# Side-chain replacements in a nanobody against tropomodulin

Our target was tropomodulin from Strongyloidea.

Target sequence: MNENRIISWEEAERILMDTSSAPVKSSLPEQVRPTEPDNDTDVDQCIQKLLDNDPHLKEINLNNMKRTPIPQIRRLLEAMAYNEHCERLSLANMGLYDNDIAVLLTVIEMNTALRKLNLETNYLSGDFFAKLFRAALV

Starting nanobody, numbered sequentially along the chain: QVQLVESGGGLVQPGRSLRLSCAASGYDISGYPSAWYRQAPGKQRELVASILFSGITNYADSVKGRFTISRDNGKNTVYLQMNSLKPEDTAVYYCNVNRKGYWGQGTQVTVSS

Computed backbone of the complex, before any changes:
């Protein structure tokens, strides 16, 4: 598929049902180069706008920002919890493992604005995606 | 069954302080973010303060420096300390835990001379 790697909630649910019997290495293969350009998004500014519930911040793209400190990513995810406006979040190709973003499971359970979440090309397990999809269905 | 019970509202003069409490039962709040919202007559409900499960706090600009959100996990309770109250702070204040899950019934705060 030569399209982007954004997975809708409905597509993610179908994938879960197809792979329910065994853990799946998520975000494979790692040798696929991202097709998106290098990214210089100001993460601290995004965090502050999310916390301030800025109605104009509809999309946050952190794709390919592999040097972003994990604590900063977690802070951004926590800032999503009460945000009512950001509809799209992209975290593709950031070198993330399940434990790095475990807080996302709680955030997805409660966030009401997010419609698209891109986690492709990371080191996330099938078990993580199963938990994520269940959290989204709450 | 889960209940959130707000208390501490009332009628006060400008410049005074109130402390709102939100006691949770049937639900352990330590695993989830909590927030205070308010709704003034004729206005939409707005986020006033939030506290994330990591302890990070945030405040609306209109209350920053005057209001403090806190949590006592041992008492399963969220607080909002409101100092230097202004007439603009008049509203019904709502506690929320886990945004989709649980809301209190609200407590009235009225600030008037």
């Amino acid at each position: 598929m030569n399209e982007n790697r954004i997975i809708s909630w409905e597509e993610a649910e179908r994938i879960l049902m197809d792979t329910s019997s065994a853990p799946v290495k998520s975000s494979l293969p790692e040798q696929v180069r991202p097709t998106e350009p290098d990214n210089d998004t100001d993460v601290d500014q995004c965090i502050q706008k999310l916390l301030d519930n800025d109605p104009h911040l509809k999309e946050i793209n952190l794709n390919n920002m592999k040097r972003t400190p994990i604590p900063q990513i977690r802070r951004l995810l926590e800032a999503m919890a009460y945000n009512e406006h950001c509809e799209r979040l992209s975290l593709a190709n950031m070198g993330l493992y399940d434990n790095d973003i475990a807080v996302l499971l709680t955030v997805i359970e409660m966030n009401t604005a997010l419609r698209k979440l891109n986690l492709e090309t990371n080191y996330l397990s099938g078990d993580f995606f199963a938990k994520l999809f269940r959290a989204a269905l709450v | 069954q889960v209940q959130l019970v707000e208390s501490g509202g009332g009628l006060v003069q400008p410049g005074r302080s109130l402390r709102l409490s939100c006691a949770a039962s049937g639900y352990d709040i330590s695993g989830y973010p909590s927030a205070w919202y308010r709704q003034a007559p004729g206005k939409q409900r707005e986020l006033v303060a939030s506290i994330l499960f990591s302890g990070i706090t945030n405040y609306a600009d209109s209350v920053k420096g005057r209001f403090t959100i806190s949590r006592d996990n041992g008492k399963n309770t969220v607080y909002l300390q409101m100092n230097s109250l202004k007439p603009e702070d008049t509203a019904v204040y709502y506690c929320n835990v886990n945004r989709k899950g649980y809301w209190g019934q609200g407590t009235q705060v009225t600030v008037s001379s």

Every structure and outcome here was computed, and none has been tested experimentally.

## p.Pro33Ile

We began with p.Pro33Ile in CDR1, and predicted binding was reduced. Proline had rested against target Tyr82 and Met110, with a backbone hydrogen bond to Tyr82. The variant could not be placed reliably, perhaps because this loop needed proline's rigidity, so the parent sequence stayed.

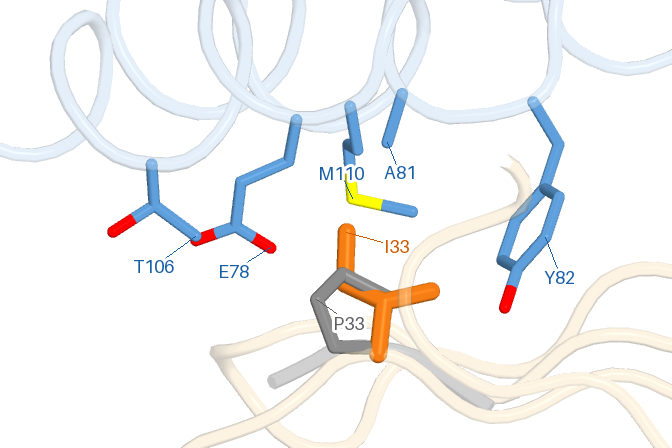
Here p.Pro33Ile is overlaid on the parent's pose near Tyr82 and Met110, with the old side chain gray, the new one orange and target residues blue. These views use one predicted model apiece and draw its polar contacts as dashes; the description keeps to bonds found in a majority of the models.

## p.Ser34Thr + p.Ile56Met

With p.Ser34Thr + p.Ile56Met, predicted affinity rose. In CDR1, Thr34 kept serine's backbone hydrogen bond to target Tyr82. In CDR2, Ile56 had only grazed target Arg75 and Glu78, whereas the longer, flexible methionine settled against Leu51 and Arg75. That reach may have helped, although we cannot separate the two replacements. Both entered the parent sequence.

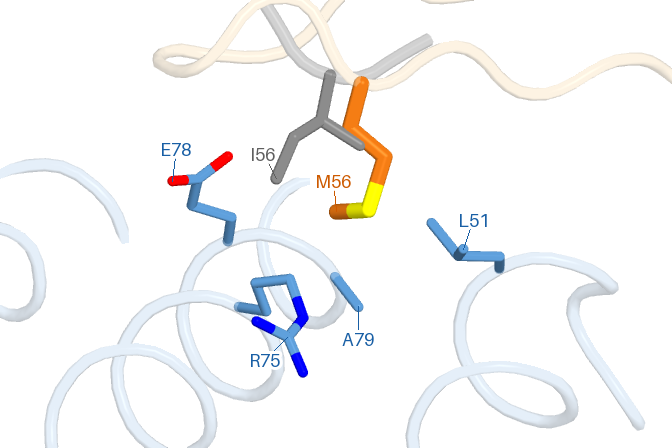
The p.Ile56Met replacement is shown with target Leu51, Arg75, Glu78 and Ala79.

## p.Lys100Trp

In CDR3, p.Lys100Trp was predicted to be very harmful. Lysine had hydrogen-bonded to target Asn2 and to the backbones of Glu109 and Val138. A bulky indole probably could not reproduce those polar links, and no dependable complex emerged.

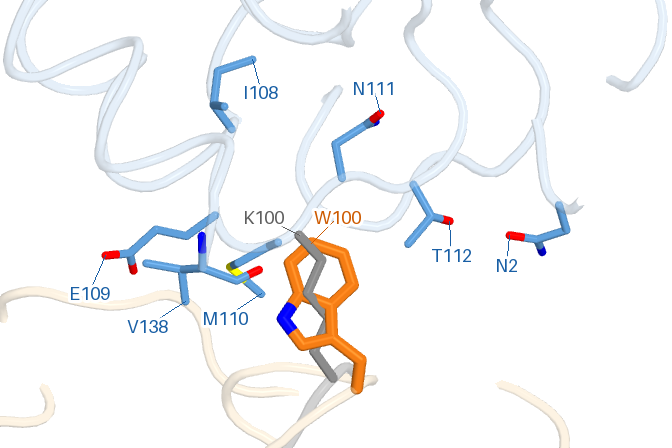
Here is p.Lys100Trp near target Asn2, Glu109 and Val138.

## p.Tyr32Ala + p.Leu52Phe

The modelled interaction got stronger with p.Tyr32Ala + p.Leu52Phe. Neither residue at CDR1 position 32 made lasting contact. In CDR2, Leu52 had touched target Glu78 and Tyr82, and the broader phenylalanine ring also reached Leu51, plausibly covering more hydrophobic surface. Binder Arg99 gained a hydrogen bond to the backbone of target Ala81, while Val97 lost its bond to Tyr82. We carried both replacements forward.

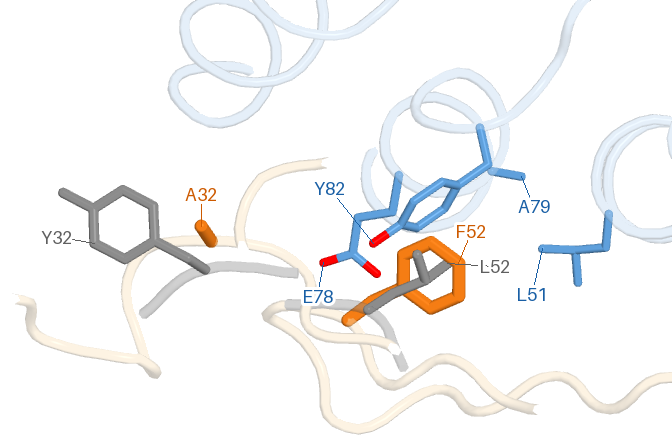
The pair p.Tyr32Ala + p.Leu52Phe appears with target Leu51, Glu78 and Tyr82.

## p.Phe52Ser + p.Ser54Ala

The CDR2 variant p.Phe52Ser + p.Ser54Ala scored far below the parent sequence. It removed both the ring and the Ser54 hydroxyl that hydrogen-bonded to target Glu78. Either loss might explain why its position on the target became uncertain.

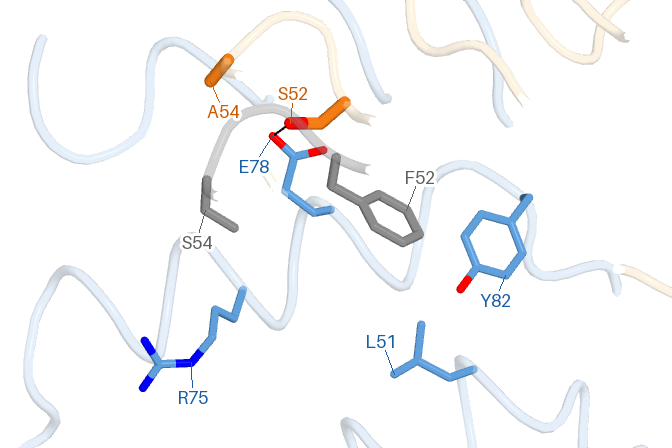
This view shows p.Phe52Ser + p.Ser54Ala beside target Leu51, Glu78 and Tyr82.

## p.Pro33Ile

We then saw p.Pro33Ile on the updated parent sequence, and predicted binding was improved. Isoleucine touched target Tyr82 and Met110 just as proline had, and binder Arg99 lost a salt bridge to target Glu84, so the contacts did not explain the gain. Notice that the same replacement had been unfavorable before positions 32, 34, 52 and 56 changed: context mattered. Ile33 was kept.

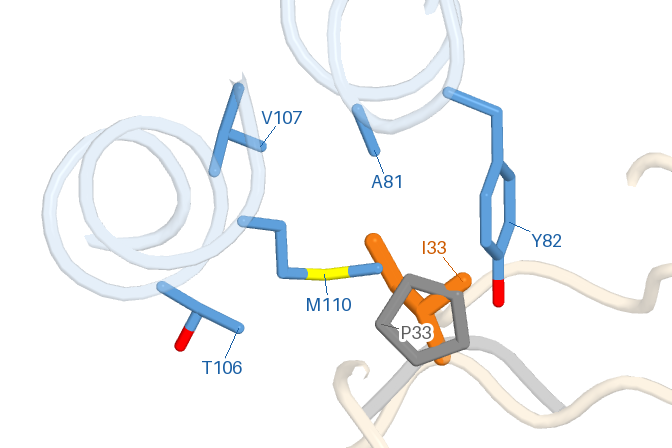
Here p.Pro33Ile is drawn with target Tyr82, Val107 and Met110.

## p.Ile33Leu + p.Phe52Asp

Predicted affinity fell sharply with p.Ile33Leu + p.Phe52Asp, and there was no trustworthy arrangement to inspect. Aspartate put a negative charge where the ring had met target Leu51, Tyr82 and the acidic Glu78. That seems a poor match, though leucine's different branching may also have contributed.

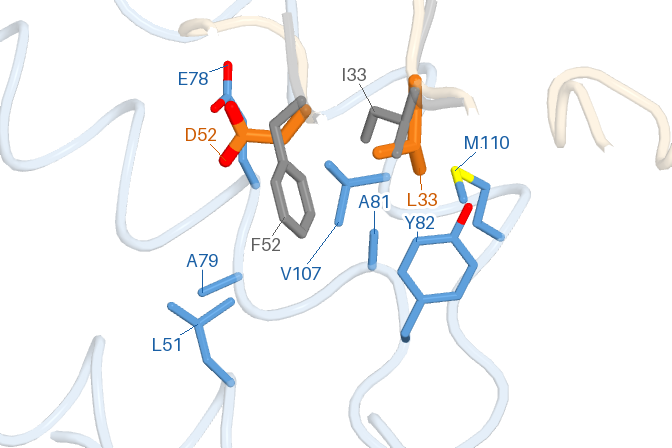
The pair p.Ile33Leu + p.Phe52Asp is overlaid on the parent's pose near target Glu78, Tyr82 and Met110.

## p.Phe52Leu

On its own, the reversion p.Phe52Leu greatly reduced predicted binding and left the binding mode unresolved. This variant isolated the ring's contribution. Leucine had served in earlier sequences, but this one apparently depended on phenylalanine spanning target Leu51, Glu78 and Tyr82.

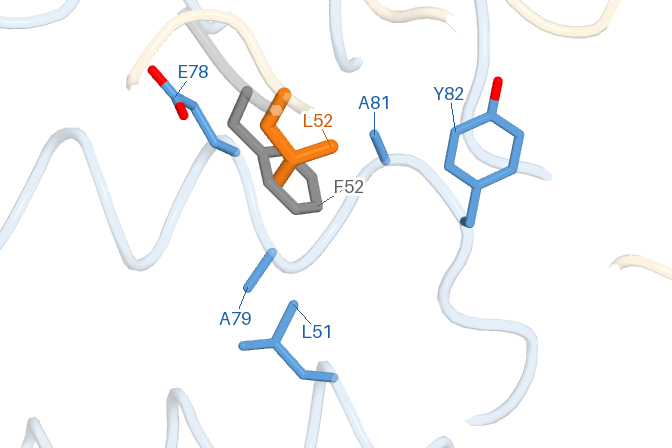
We see p.Phe52Leu beside target Leu51, Glu78 and Tyr82.

## p.Ser50Val + p.Ser54Gly

The modelled interaction got weaker with p.Ser50Val + p.Ser54Gly, both in CDR2. Valine preserved serine's contact with target Tyr82, but glycine merely brushed Glu78, where Ser54 had formed side-chain and backbone hydrogen bonds. Binder Met56 also lost touch with target Ala79. The missing bonds were a likely cause, though not an isolated one.

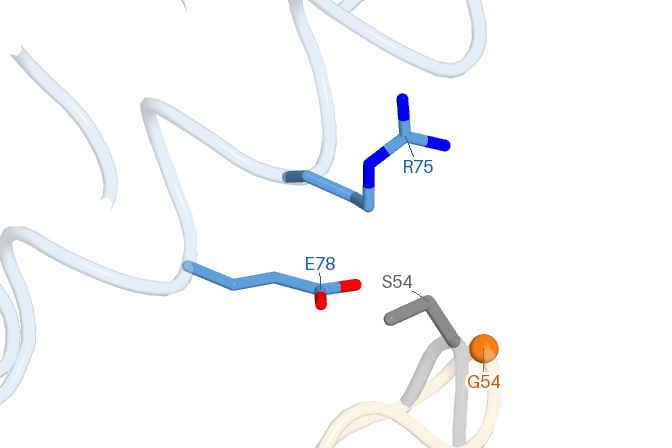
The p.Ser54Gly replacement is shown with target Arg75 and Glu78.

## p.Ile33Pro + p.Phe52Ile

Next came p.Ile33Pro + p.Phe52Ile, which scored well below the parent sequence. Proline regained its backbone hydrogen bond to target Tyr82, and other contacts appeared nearby. Ile52, however, reached only Glu78, giving up Leu51 and Tyr82. The additional contacts apparently could not make up for losing the ring and Ile33 together.

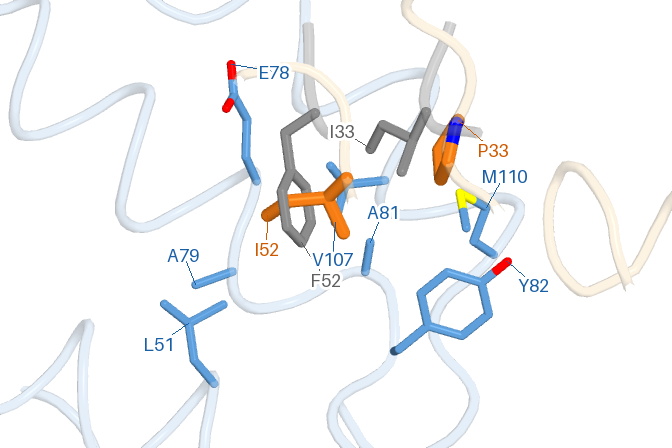
Here is p.Ile33Pro + p.Phe52Ile among target Leu51, Glu78, Tyr82 and Met110.

## p.Ala32Ser + p.Met56Ile

The combination p.Ala32Ser + p.Met56Ile was predicted to be strongly harmful and yielded no credible placement. Ala32 had no lasting contact to lose, while Met56 had lain against target Leu51, Arg75 and Ala79. The shorter, branched isoleucine probably could not reach as far, though an effect of serine on CDR1 remained possible.

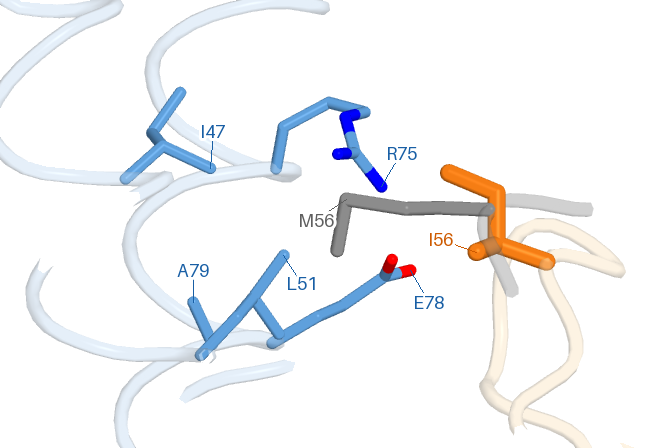
This close-up shows p.Met56Ile with target Leu51, Arg75 and Ala79.

## p.Asp28Thr + p.Ile29Leu

For p.Asp28Thr + p.Ile29Leu in CDR1, predicted binding was improved. Neither position engaged the target consistently before or after, so contacts offered no explanation. Removing a charge or adjusting the loop's shape might have acted indirectly. Both replacements joined the parent sequence.

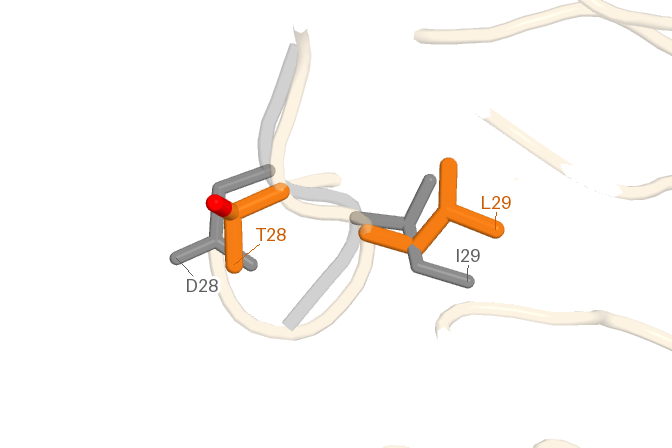
The pair p.Asp28Thr + p.Ile29Leu is shown with no target residue close enough to draw.

## p.Arg99Met

With p.Arg99Met in CDR3, predicted affinity fell steeply. Arginine had leaned against target Tyr82 and Met110 while hydrogen-bonding to the Met110 backbone. Methionine offers a long nonpolar chain but no side-chain donor, which may be why the complex could no longer be modelled with confidence.

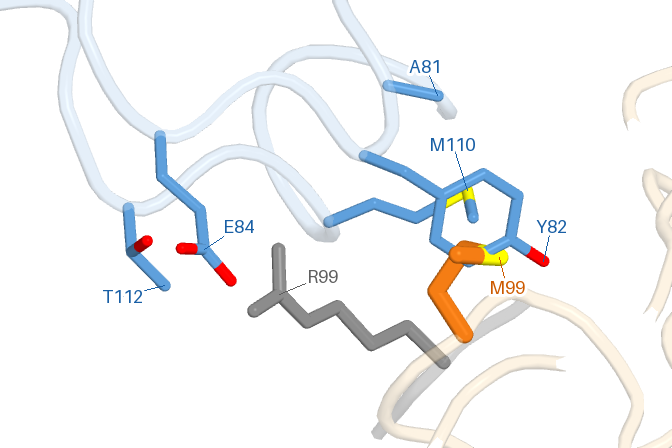
Here p.Arg99Met is overlaid on the parent's pose near target Tyr82, Glu84 and Met110.

## p.Ala32Tyr + p.Phe52Leu

The double reversion p.Ala32Tyr + p.Phe52Leu made the modelled interaction much weaker. Tyr32 found no stable partner, and Leu52 retained target Glu78 and Tyr82 but lost Leu51. Binder Asn98 also parted from target Thr106, while Phe53 and Met56 each gained a contact. The result again suggested that leucine was too small here.

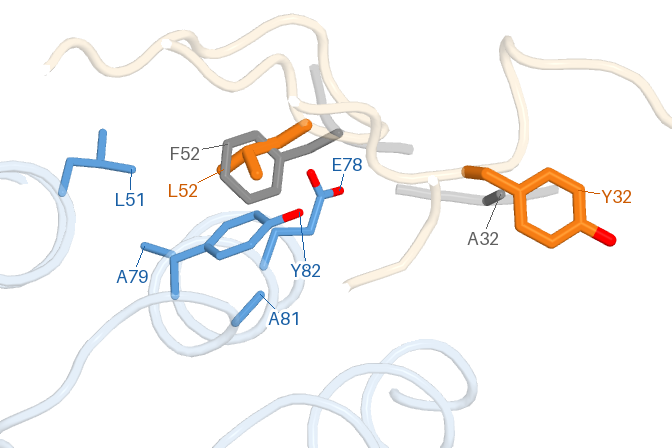
We see p.Ala32Tyr + p.Phe52Leu with target Leu51, Glu78 and Tyr82.

## p.Phe52Trp + p.Met56Leu

Predicted binding was greatly reduced by p.Phe52Trp + p.Met56Leu, which left the docking uncertain. Phe52 and Met56 had shared target Leu51 and Glu78. A larger ring beside a branched chain may have crowded that surface, so this variant could not tell us about tryptophan alone.

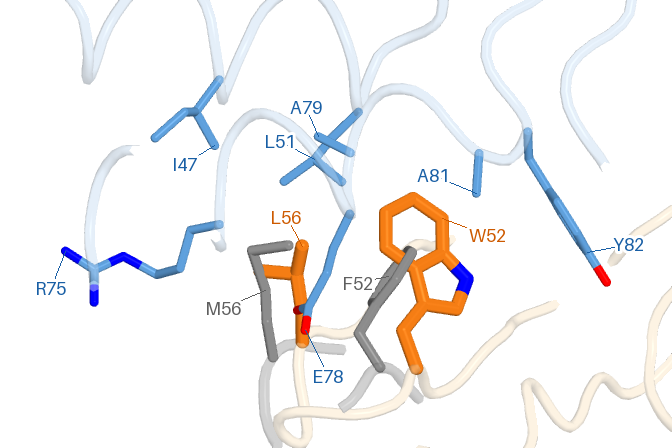
The pair p.Phe52Trp + p.Met56Leu appears beside target Leu51, Arg75, Glu78 and Tyr82.

## p.Ile33Trp + p.Met56Trp

The variant p.Ile33Trp + p.Met56Trp scored far below the parent sequence, with no well-defined complex. Ile33 had fitted against target Tyr82 and Met110, and Met56 along Leu51, Arg75, Glu78 and Ala79. One or both sites probably lacked room for a rigid indole.

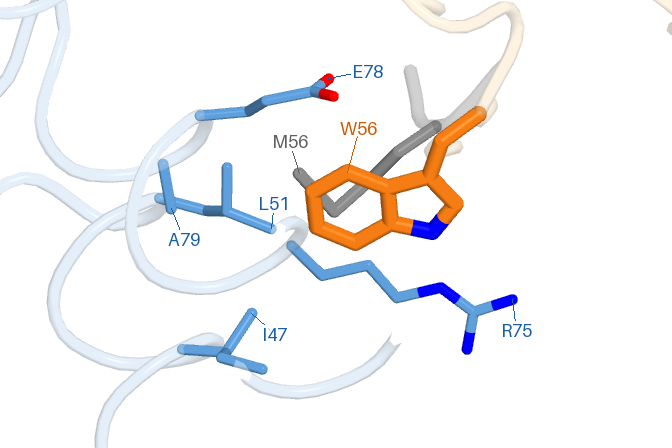
This view shows p.Met56Trp near target Leu51, Arg75, Glu78 and Ala79.

## p.Ile33Leu + p.Met56Leu

With p.Ile33Leu + p.Met56Leu, predicted affinity fell substantially, and we could not rely on the modelled orientation. Both positions stayed hydrophobic and similar in size. Shape therefore seemed to matter against target Tyr82 and Met110, along the Leu51 and Arg75 surface, or at both sites.

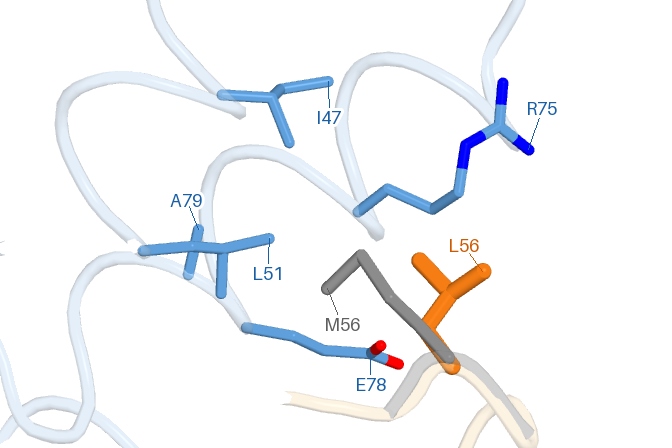
Here p.Met56Leu is overlaid on the parent's pose near target Leu51, Arg75 and Ala79.

## The resulting nanobody

The best design carried p.Asp28Thr + p.Ile29Leu + p.Tyr32Ala + p.Pro33Ile + p.Ser34Thr + p.Leu52Phe + p.Ile56Met. It scored far above the start, with a confidently predicted interface.

Its sequence: QVQLVESGGGLVQPGRSLRLSCAASGYTLSGAITAWYRQAPGKQRELVASIFFSGMTNYADSVKGRFTISRDNGKNTVYLQMNSLKPEDTAVYYCNVNRKGYWGQGTQVTVSS

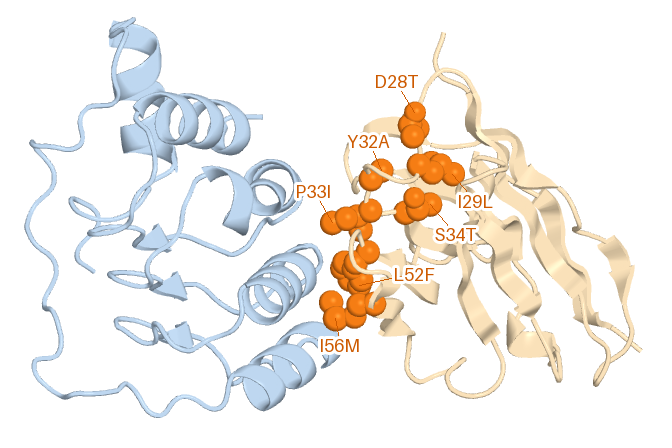
The whole complex shows the target in pale blue, the binder in pale orange and the changed side chains as orange spheres.

## What this target wants from a binder

The predictions favored a hydrophobic cluster around target Tyr82, Leu51 and Met110. Binder Phe52 spanned Leu51, Glu78 and Tyr82, while the slender Met56 extended along Leu51, Arg75, Glu78 and Ala79. Ile33 suited Tyr82 and Met110, but only after other positions had changed.

They also favored hydrogen-bond donors: Ser54 for target Glu78, Arg99 for the Met110 backbone and, when tested in an earlier parent sequence, Lys100. Binder Phe53, Asn58, Lys64 and Asn98 added contacts but were never varied.

The predictions argued against shrinking Phe52 or removing the donors at 99 and 100. From paired replacements, and so less certainly, they discouraged a negative charge at 52, losing the hydroxyl at 54, branching at 56, leucine at 33 and tryptophan at 33, 52 or 56.